The starting design was an antibody Fv modelled against a DUF1798 domain-containing protein from Staphylococcus, where it sat over an acidic loop and the helical stretch that follows it.

Target sequence: MYELINQFLDELQYMEQRFDAVKHEQEEDSFYSIVLPYAERIDALIADLKTYQNVITQKVNYFNESKFSLLISNLQDLSVECHFARTSRKLFNEKLKAVRYDLNQIKRNGECND

Starting design: VH: QVQLQESGPGLVKPSETLSLTCTVSGFSSSSLVLHWVRQAPGKGLEWLGVILSSGFPHYNTPFTSRLTISVDTSKNQFSLKLSSVTAADTAVYYCARHVDGAIQHWGQGTLVTVSS VL: EIVLTQSPDFQSVTPKEKVTITCRASQSVKDALHWYQQKPDQSPKLLIKHASTLQSGIPSRFSGSGSGTDFTLTINSLEAEDAATYYCQQNKRIQITFGQGTKLEIK

Structure prediction before any mutation:
Amino acid sequence: MYELINQFLDELQYMEQRFDAVKHEQEEDSFYSIVLPYAERIDALIADLKTYQNVITQKVNYFNESKFSLLISNLQDLSVECHFARTSRKLFNEKLKAVRYDLNQIKRNGECND
Amino acid sequence: QVQLQESGPGLVKPSETLSLTCTVSGFSSSSLVLHWVRQAPGKGLEWLGVILSSGFPHYNTPFTSRLTISVDTSKNQFSLKLSSVTAADTAVYYCARHVDGAIQHWGQGTLVTVSS
Amino acid sequence: EIVLTQSPDFQSVTPKEKVTITCRASQSVKDALHWYQQKPDQSPKLLIKHASTLQSGIPSRFSGSGSGTDFTLTINSLEAEDAATYYCQQNKRIQITFGQGTKLEIK
């Protein structure tokens, strides 16, 4: 679990860097070669995260089933939205901050429960 | 093994809306990328559009005003609607799944004839 | 729009011969070029992915080469079952296009 949370935090950093890069390029040439393979890889990580849903919602007070579902939905959205210049910067940054906060809540509680 | 099956009326009148369904079975992925492709009799393949199971479609440019592609994930069903049809829309319609960088799995296709 | 032009449109071939089909793109698609086989009254079947990657279950007599704008599908020793129409297809961009097709018949 701890390693998976750190991997998601690294992926958020990649998504942020990717979004900044595409804002300057206005490119859609990468849909089949970059966007879809990336989204598929994040979906696989999300499947792994879902195996911890019960542990997270029971042990992390911040989380309930609704908050966990929103975390999943936001991760799925970010994995696609980060590739398109037309994505609202405000809305993207709000989702990114929310997901980063959520992941850090899991990480802090995971470290305390050794 | 993935199974794709197109279904819908075989005959549509000019100016009406062509409506097709693609039913996907044989796997449990929520991350589907599905294409629609058509082929007029004796002609080549023409890409119509793509949709992710999240409901985010992309259309071939000439069709953007007439084409709607959608998904109902509760039924594993994808839909195609083409409005204001003419005889030029007579074709075999395929749904096809994108896997690892290319369109890989195709349905058997369904012929739709536009005629009075 | 990226236009793919295949050559020839039609070819009548003797079994065991080498067959070469070309596909020219109107602009570079790098390696985002794929080959399909379609037999009469059947759905298309993916043969070659990303210019040269032979798909599982496809006979080794099929090969693909090229990058950028010029691509080739080769059948090194044609068999009767290879009578079909062959299409190239690009997905460099979201807007997918197909070549017009090359029909192979057996003499």

All structures and binding outcomes here came from a structure prediction model, and none was measured in an assay. Binder residues are marked HC or LC for the heavy or light chain, and numbering is sequential along each chain rather than by an antibody scheme.

The interface centred on two aromatic residues of the target. Target Tyr32 was surrounded by HC His35, HC His98, LC Asn91 and LC Ile96, and made a hydrogen bond with the backbone of LC Ile94. Target Phe31 lay against HC Val50, HC Leu52, HC His58 and LC Ile94. Nearby, HC Val33, HC Leu52 and HC His98 covered target Leu36. At the edges, LC Arg93 formed a salt bridge with target Asp29, HC Ser31 hydrogen-bonded to target Asp43, and HC Asp100 sat close to the like charge of target Glu40.

## Variant 1: HC 58 and HC 98

Changing HC His58 to Phe and HC His98 to Phe left predicted binding essentially unchanged. In CDR-H2, HC Phe58 kept the contact with target Phe31 and also reached target Phe84. In CDR-H3, HC Phe98 met target Tyr32 and Leu36 as the histidine had. The more hydrophobic rings brought no net gain, so the starting design remained the baseline.

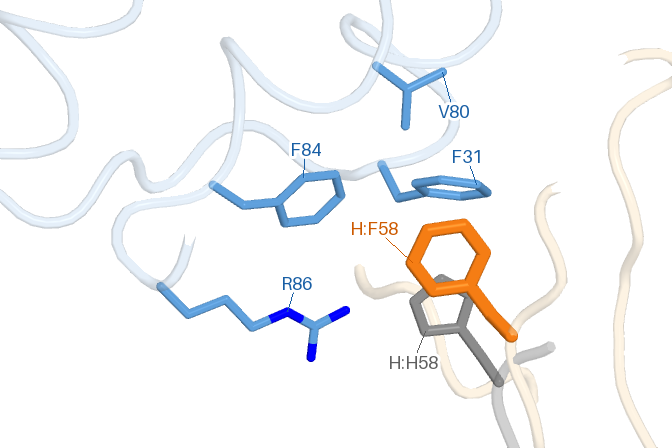
HC His58 to Phe beside target Phe31, Val80, Phe84 and Arg86, with the old side chain gray, the new one orange and the target residues blue. Here and below, any dashes link polar atoms that lie close in one sampled model; a bond that most other predictions lack is treated as absent in the text.

## Variant 2: HC 98 and LC 93

With HC His98 to Ile and LC Arg93 to His, the design was predicted to bind far worse. The original residues had supplied packing against target Tyr32 and Leu36 and, from CDR-L3, the salt bridge to target Asp29. A mostly neutral histidine would be a poor substitute in that bridge, and isoleucine differs in shape from a flat ring. However, the variant could not be placed reliably, and neither edit could be singled out.

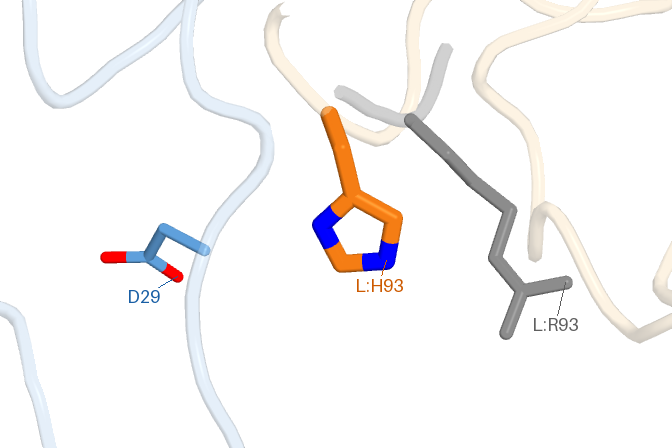
LC Arg93 to His, shown with target Asp29.

## Variant 3: HC 56 and LC 94

HC Phe56 to Met together with LC Ile94 to Phe reduced predicted binding. HC Phe56, in CDR-H2, had only grazed target Arg86, whereas LC Ile94, in CDR-L3, had rested against target Glu28 and Phe31 with its backbone bonded to target Tyr32. A bulky ring might have crowded that central position, but there was no dependable model of the complex in which to check.

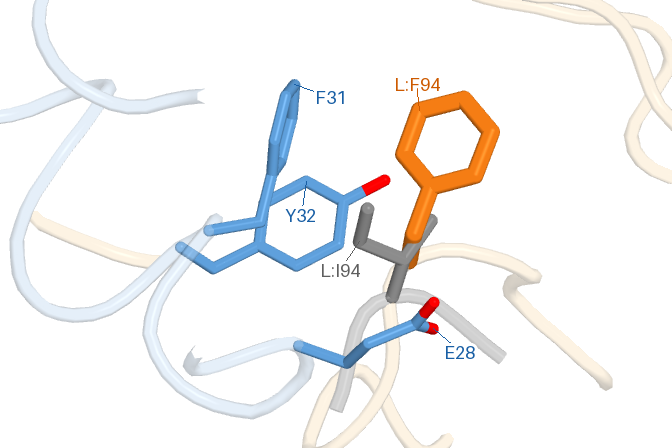
LC Ile94 to Phe, with target Glu28, Phe31 and Tyr32.

## Variant 4: LC 91 and LC 94

The pair LC Asn91 to Ile and LC Ile94 to Gln gave a design predicted to bind more weakly. These CDR-L3 edits made one neighbour of target Tyr32 nonpolar and one neighbour of target Phe31 polar. Either could have disturbed the fit around the rings, though the modelled placement was too uncertain to show new contacts.

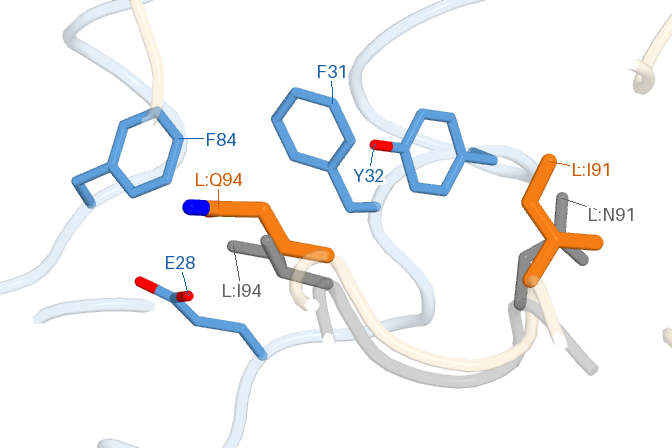
LC Asn91 to Ile and LC Ile94 to Gln, with target Glu28, Phe31, Tyr32 and Phe84.

## Variant 5: HC 98 and LC 91

HC His98 to Leu and LC Asn91 to Thr improved predicted binding, and this variant became the baseline. Both new side chains still lay against target Tyr32, although HC Leu98 did not reach target Leu36.

The Fv also shifted on the target. HC Ser53 gained a hydrogen bond to target Glu40, while LC Lys92 came against target Ser30 and formed a backbone-to-backbone hydrogen bond with target Phe31. In exchange, HC His58 left target Phe31, and LC Arg93 lost its salt bridge to target Asp29, which was evidently dispensable in this arrangement. Reshaping the pocket around the tyrosine may have allowed a better seating, but the credit belonged to the pair of edits.

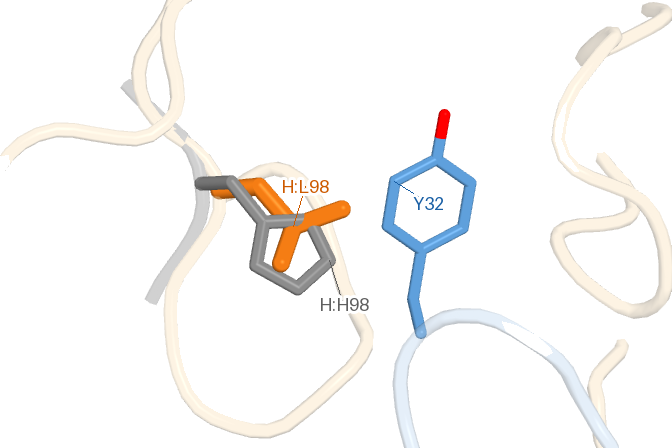
HC His98 to Leu beside target Tyr32, with the old binder laid onto the new pose.

## Variant 6: HC 53 and LC 96

After HC Ser53 to Arg and LC Ile96 to Thr, predicted binding was reduced. The arginine, in CDR-H2, replaced the hydrogen bond to target Glu40 with a salt bridge. LC Lys30 also gained a bridge to target Asp29, and LC Lys92 a hydrogen bond to the backbone of target Glu28. But the smaller LC Thr96 no longer held target Tyr32, and HC Leu52 came away from target Leu36. The new polar contacts, which must compete with water, probably failed to repay the lost hydrophobic packing.

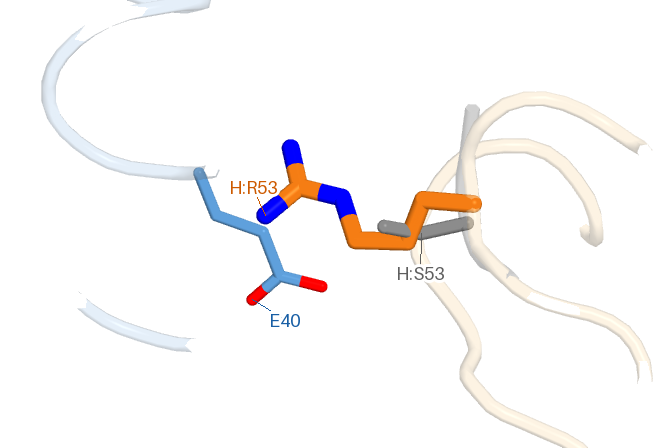
HC Ser53 to Arg, shown with target Glu40.

## Variant 7: LC 92 and LC 93

With LC Lys92 to Gln and LC Arg93 to Gln, the design was predicted to bind more tightly, and both edits were carried forward. LC Lys92 had leaned on target Asp29 and Ser30. The glutamine gave up the aspartate, added a hydrogen bond to the serine and kept the backbone bond with target Phe31. LC 93 made only glancing contact before and after, and elsewhere HC Ser31 gained a hydrogen bond to target Glu40.

Even beside an acidic loop, then, positive charge was not automatically useful. A neutral amide paired with the serine may have been worth more, although the two edits were not separated.

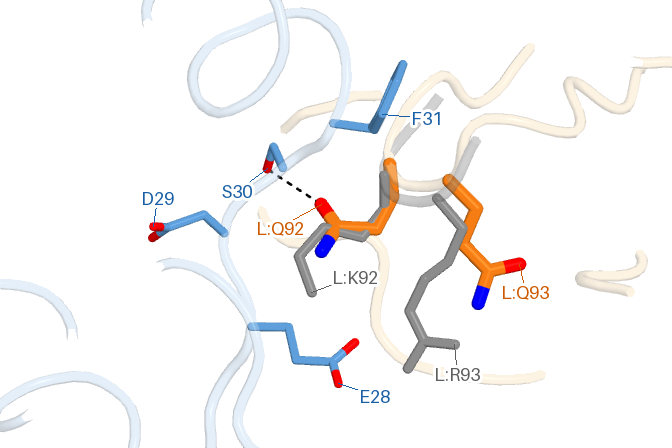
LC Lys92 to Gln and LC Arg93 to Gln, with target Glu28, Asp29, Ser30 and Phe31.

## Variant 8: HC 58 and HC 98

Combining HC His58 to Phe with HC Leu98 to Tyr reduced predicted binding. HC 58 went from no stable contact to packing against target Phe31 and Phe84, and HC Tyr98 reached target Leu36 as well as Tyr32. The Fv shifted, bringing more of CDR-H2 onto target Val80 and Phe84. It lost the hydrogen bonds from HC Ser31 and HC Ser53 to target Glu40, and one from LC Lys30 to the backbone of target Glu28. The added packing apparently did not make up for them.

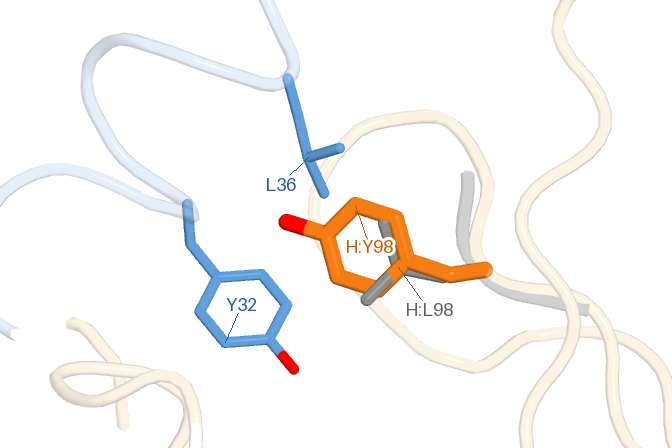
HC Leu98 to Tyr beside target Tyr32 and Leu36, with the old binder laid onto the new pose.

## Variant 9: HC 98

Carrying HC Leu98 to Tyr alone, the Fv was predicted to bind worse than the baseline. The tyrosine again added target Leu36 to the contact with Tyr32, the Fv again moved, and the same hydrogen bonds to target Glu40 and Glu28 disappeared. HC Ser31 bonded to target Asp43 instead, and HC Leu52 reached target Val80. This one edit was therefore enough to disturb the seating, probably because its ring needed more room than leucine.

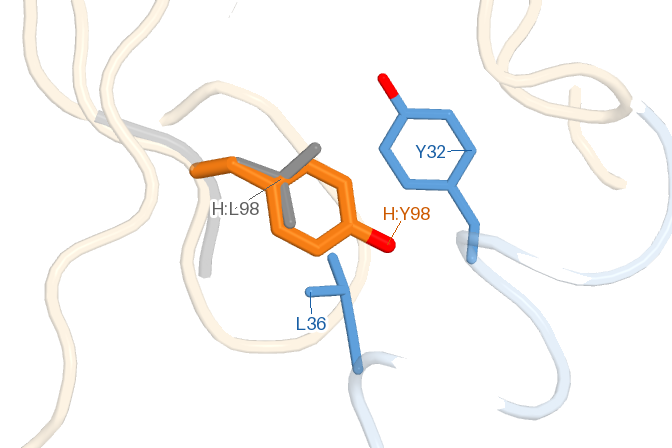
HC Leu98 to Tyr with target Tyr32 and Leu36, the old binder superposed on the new pose.

## Variant 10: LC 91

LC Thr91 to Ile reduced predicted binding. Both side chains lay against target Tyr32, so the contacts did not explain the difference. As both are beta-branched, the extra bulk or the missing hydroxyl may have mattered.

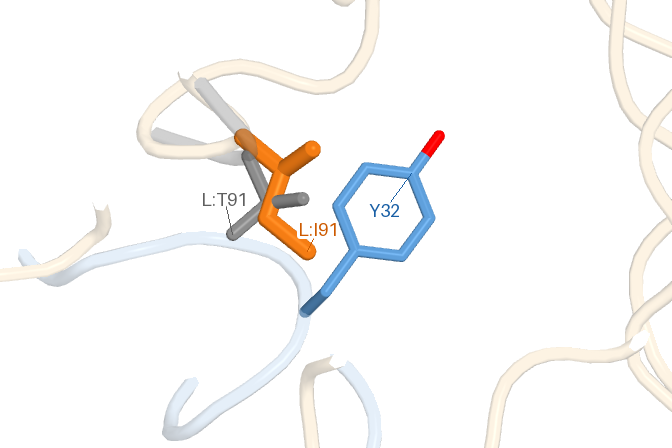
LC Thr91 to Ile, shown with target Tyr32.

## Variant 11: LC 93 and LC 94

The variant with LC Gln93 to Arg and LC Ile94 to Lys was predicted to bind more weakly. The restored arginine, like the glutamine, only brushed the target. LC Lys94 kept the packing against target Phe31 and the backbone bond to target Tyr32, but HC Leu52 lost its own contact with that phenylalanine. A flexible, charged side chain may have supported the ring less well than isoleucine, though the arginine could also have contributed.

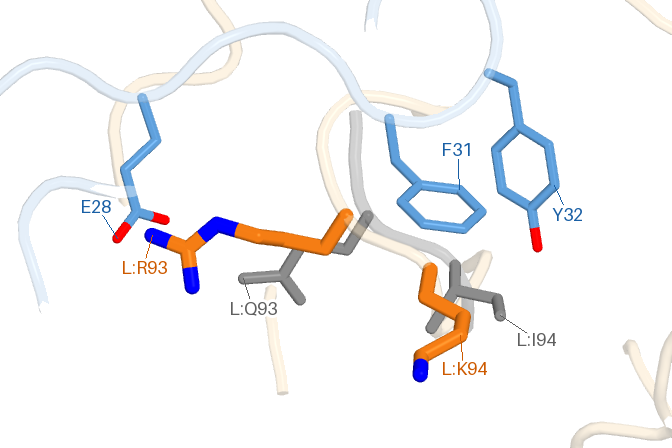
LC Gln93 to Arg and LC Ile94 to Lys, with target Glu28, Phe31 and Tyr32.

## Variant 12: HC 50

HC Val50 to Trp sharply reduced predicted binding. In the baseline this CDR-H2 valine only just reached target Tyr32, and with tryptophan no reliable placement emerged. Light contact need not mean spare room, and the large indole may simply not have fitted so near the centre of the site.

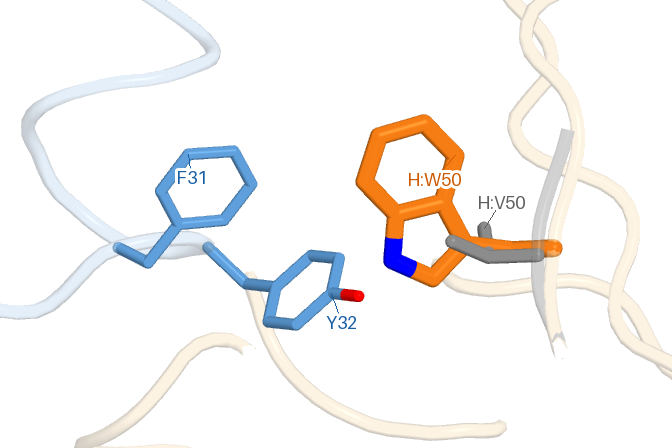
HC Val50 to Trp beside target Phe31 and Tyr32, with the variant laid onto the earlier design's pose.

## Variant 13: LC 30 and LC 91

With LC Lys30 to His and LC Thr91 to Ile, the Fv was predicted to bind far worse. In CDR-L1, the histidine stayed against target Glu27 and hydrogen-bonded to it, in place of the lysine's bond to the backbone of target Glu28. LC Ile91 still touched target Tyr32 and gained a backbone hydrogen bond to target Ser30, while LC Gln92 lost its bond to that serine. The isoleucine had already been unfavorable alone, and the larger drop suggested a further cost from the histidine, at least in this combination.

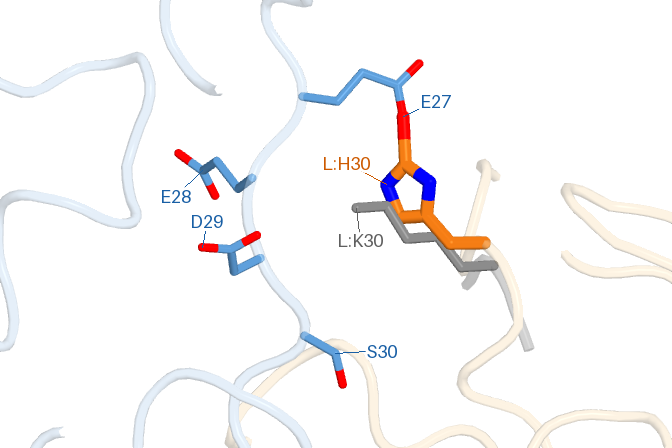
LC Lys30 to His, with target Glu27, Glu28, Asp29 and Ser30.

## Variant 14: LC 32

LC Ala32 to Glu improved predicted binding and was adopted into the baseline. This CDR-L1 alanine had scarcely reached target Ser30. The glutamate packed against it and hydrogen-bonded to both target Ser30 and Ser33, although LC Thr91 lost contact with target Tyr32. A carboxylate is a good acceptor for serine hydroxyls, and that local match probably outweighed any cost of adding negative charge near an acidic loop.

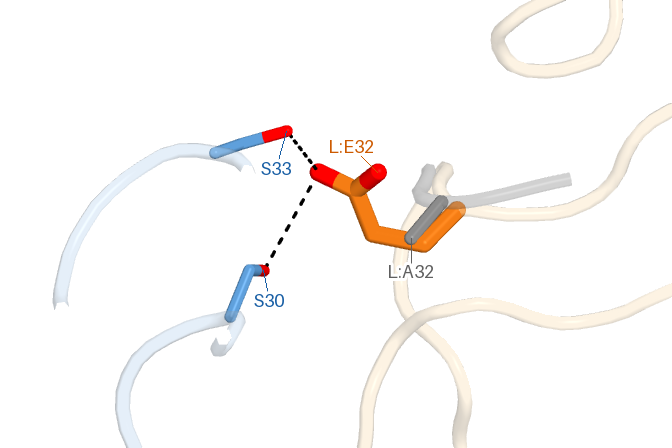
LC Ala32 to Glu, with target Ser30 and Ser33.

## Variant 15: HC 98 and LC 92

HC Leu98 to Tyr with LC Gln92 to Glu greatly reduced predicted binding. The tyrosine once more reached target Leu36 as well as Tyr32, and the Fv shifted. HC Phe56 met target Val80 and Phe84, while HC Ser53 lost target Glu40 and LC Lys30 lost target Glu27 and Glu28. LC Glu92 kept a hydrogen bond to target Ser30, but neither the packing there nor the backbone bond with target Phe31. Repulsion from the acidic loop may have compounded the tyrosine's effect, though this glutamate was never tried alone.

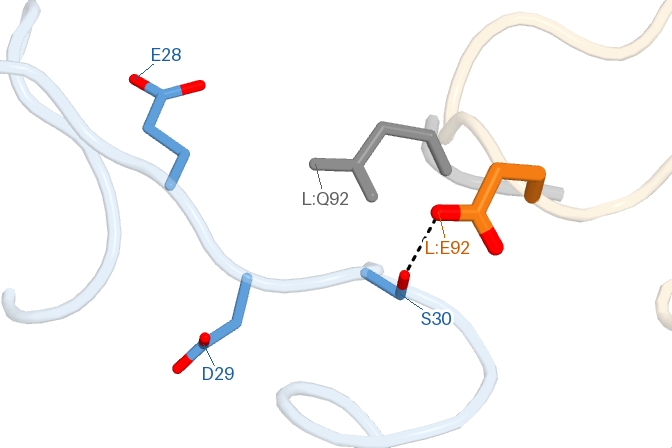
LC Gln92 to Glu, with target Glu28, Asp29 and Ser30.

## The final design

The best design was variant 14, which carried HC His98 to Leu, LC Ala32 to Glu, LC Asn91 to Thr, LC Lys92 to Gln and LC Arg93 to Gln. It was predicted to bind far better than the start, with moderate confidence in the modelled interface.

Final sequence: VH: QVQLQESGPGLVKPSETLSLTCTVSGFSSSSLVLHWVRQAPGKGLEWLGVILSSGFPHYNTPFTSRLTISVDTSKNQFSLKLSSVTAADTAVYYCARLVDGAIQHWGQGTLVTVSS VL: EIVLTQSPDFQSVTPKEKVTITCRASQSVKDELHWYQQKPDQSPKLLIKHASTLQSGIPSRFSGSGSGTDFTLTINSLEAEDAATYYCQQTQQIQITFGQGTKLEIK

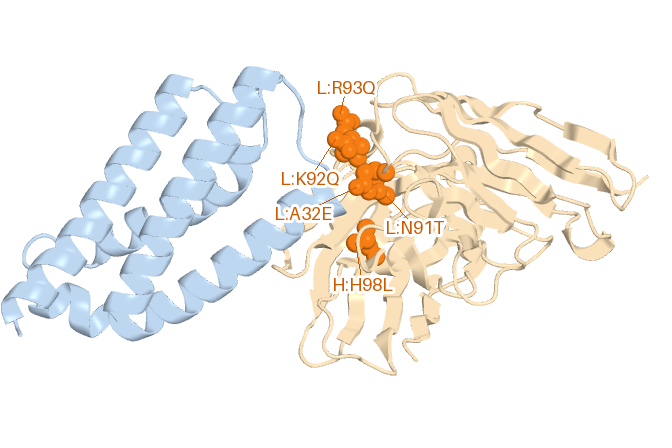
The whole final complex, with the target pale blue, the binder pale orange and the side chains that differ from the start as orange spheres.

## What this target wants from a binder

The predictions favored a close fit of mostly medium-sized aliphatic side chains around target Phe31, Tyr32 and Leu36. HC Leu52 and LC Ile94 held the phenylalanine, HC His35, HC Leu98 and LC Ile96 held the tyrosine, and HC Val33 and HC Leu52 covered the leucine. In single edits, leucine was preferred to tyrosine at HC 98, and threonine to isoleucine at LC 91. Every variant that replaced LC Ile94 or LC Ile96 fared worse, though always with a second edit present.

Around that core, the predictions favored well-placed hydrogen bonds. These came from an acceptor at LC 32 long enough to reach target Ser30 and Ser33, a neutral amide at LC 92 for target Ser30, LC Lys30 on the backbone of target Glu28, and HC Ser53 on target Glu40. The CDR-L3 backbone added bonds to target Phe31 and Tyr32.

The predictions argued against tryptophan at HC 50, against tyrosine at HC 98, and against gaining peripheral packing or salt bridges at the expense of these contacts. Although the site was acidic, they favored matching each side chain to its immediate partner over simply adding positive charge.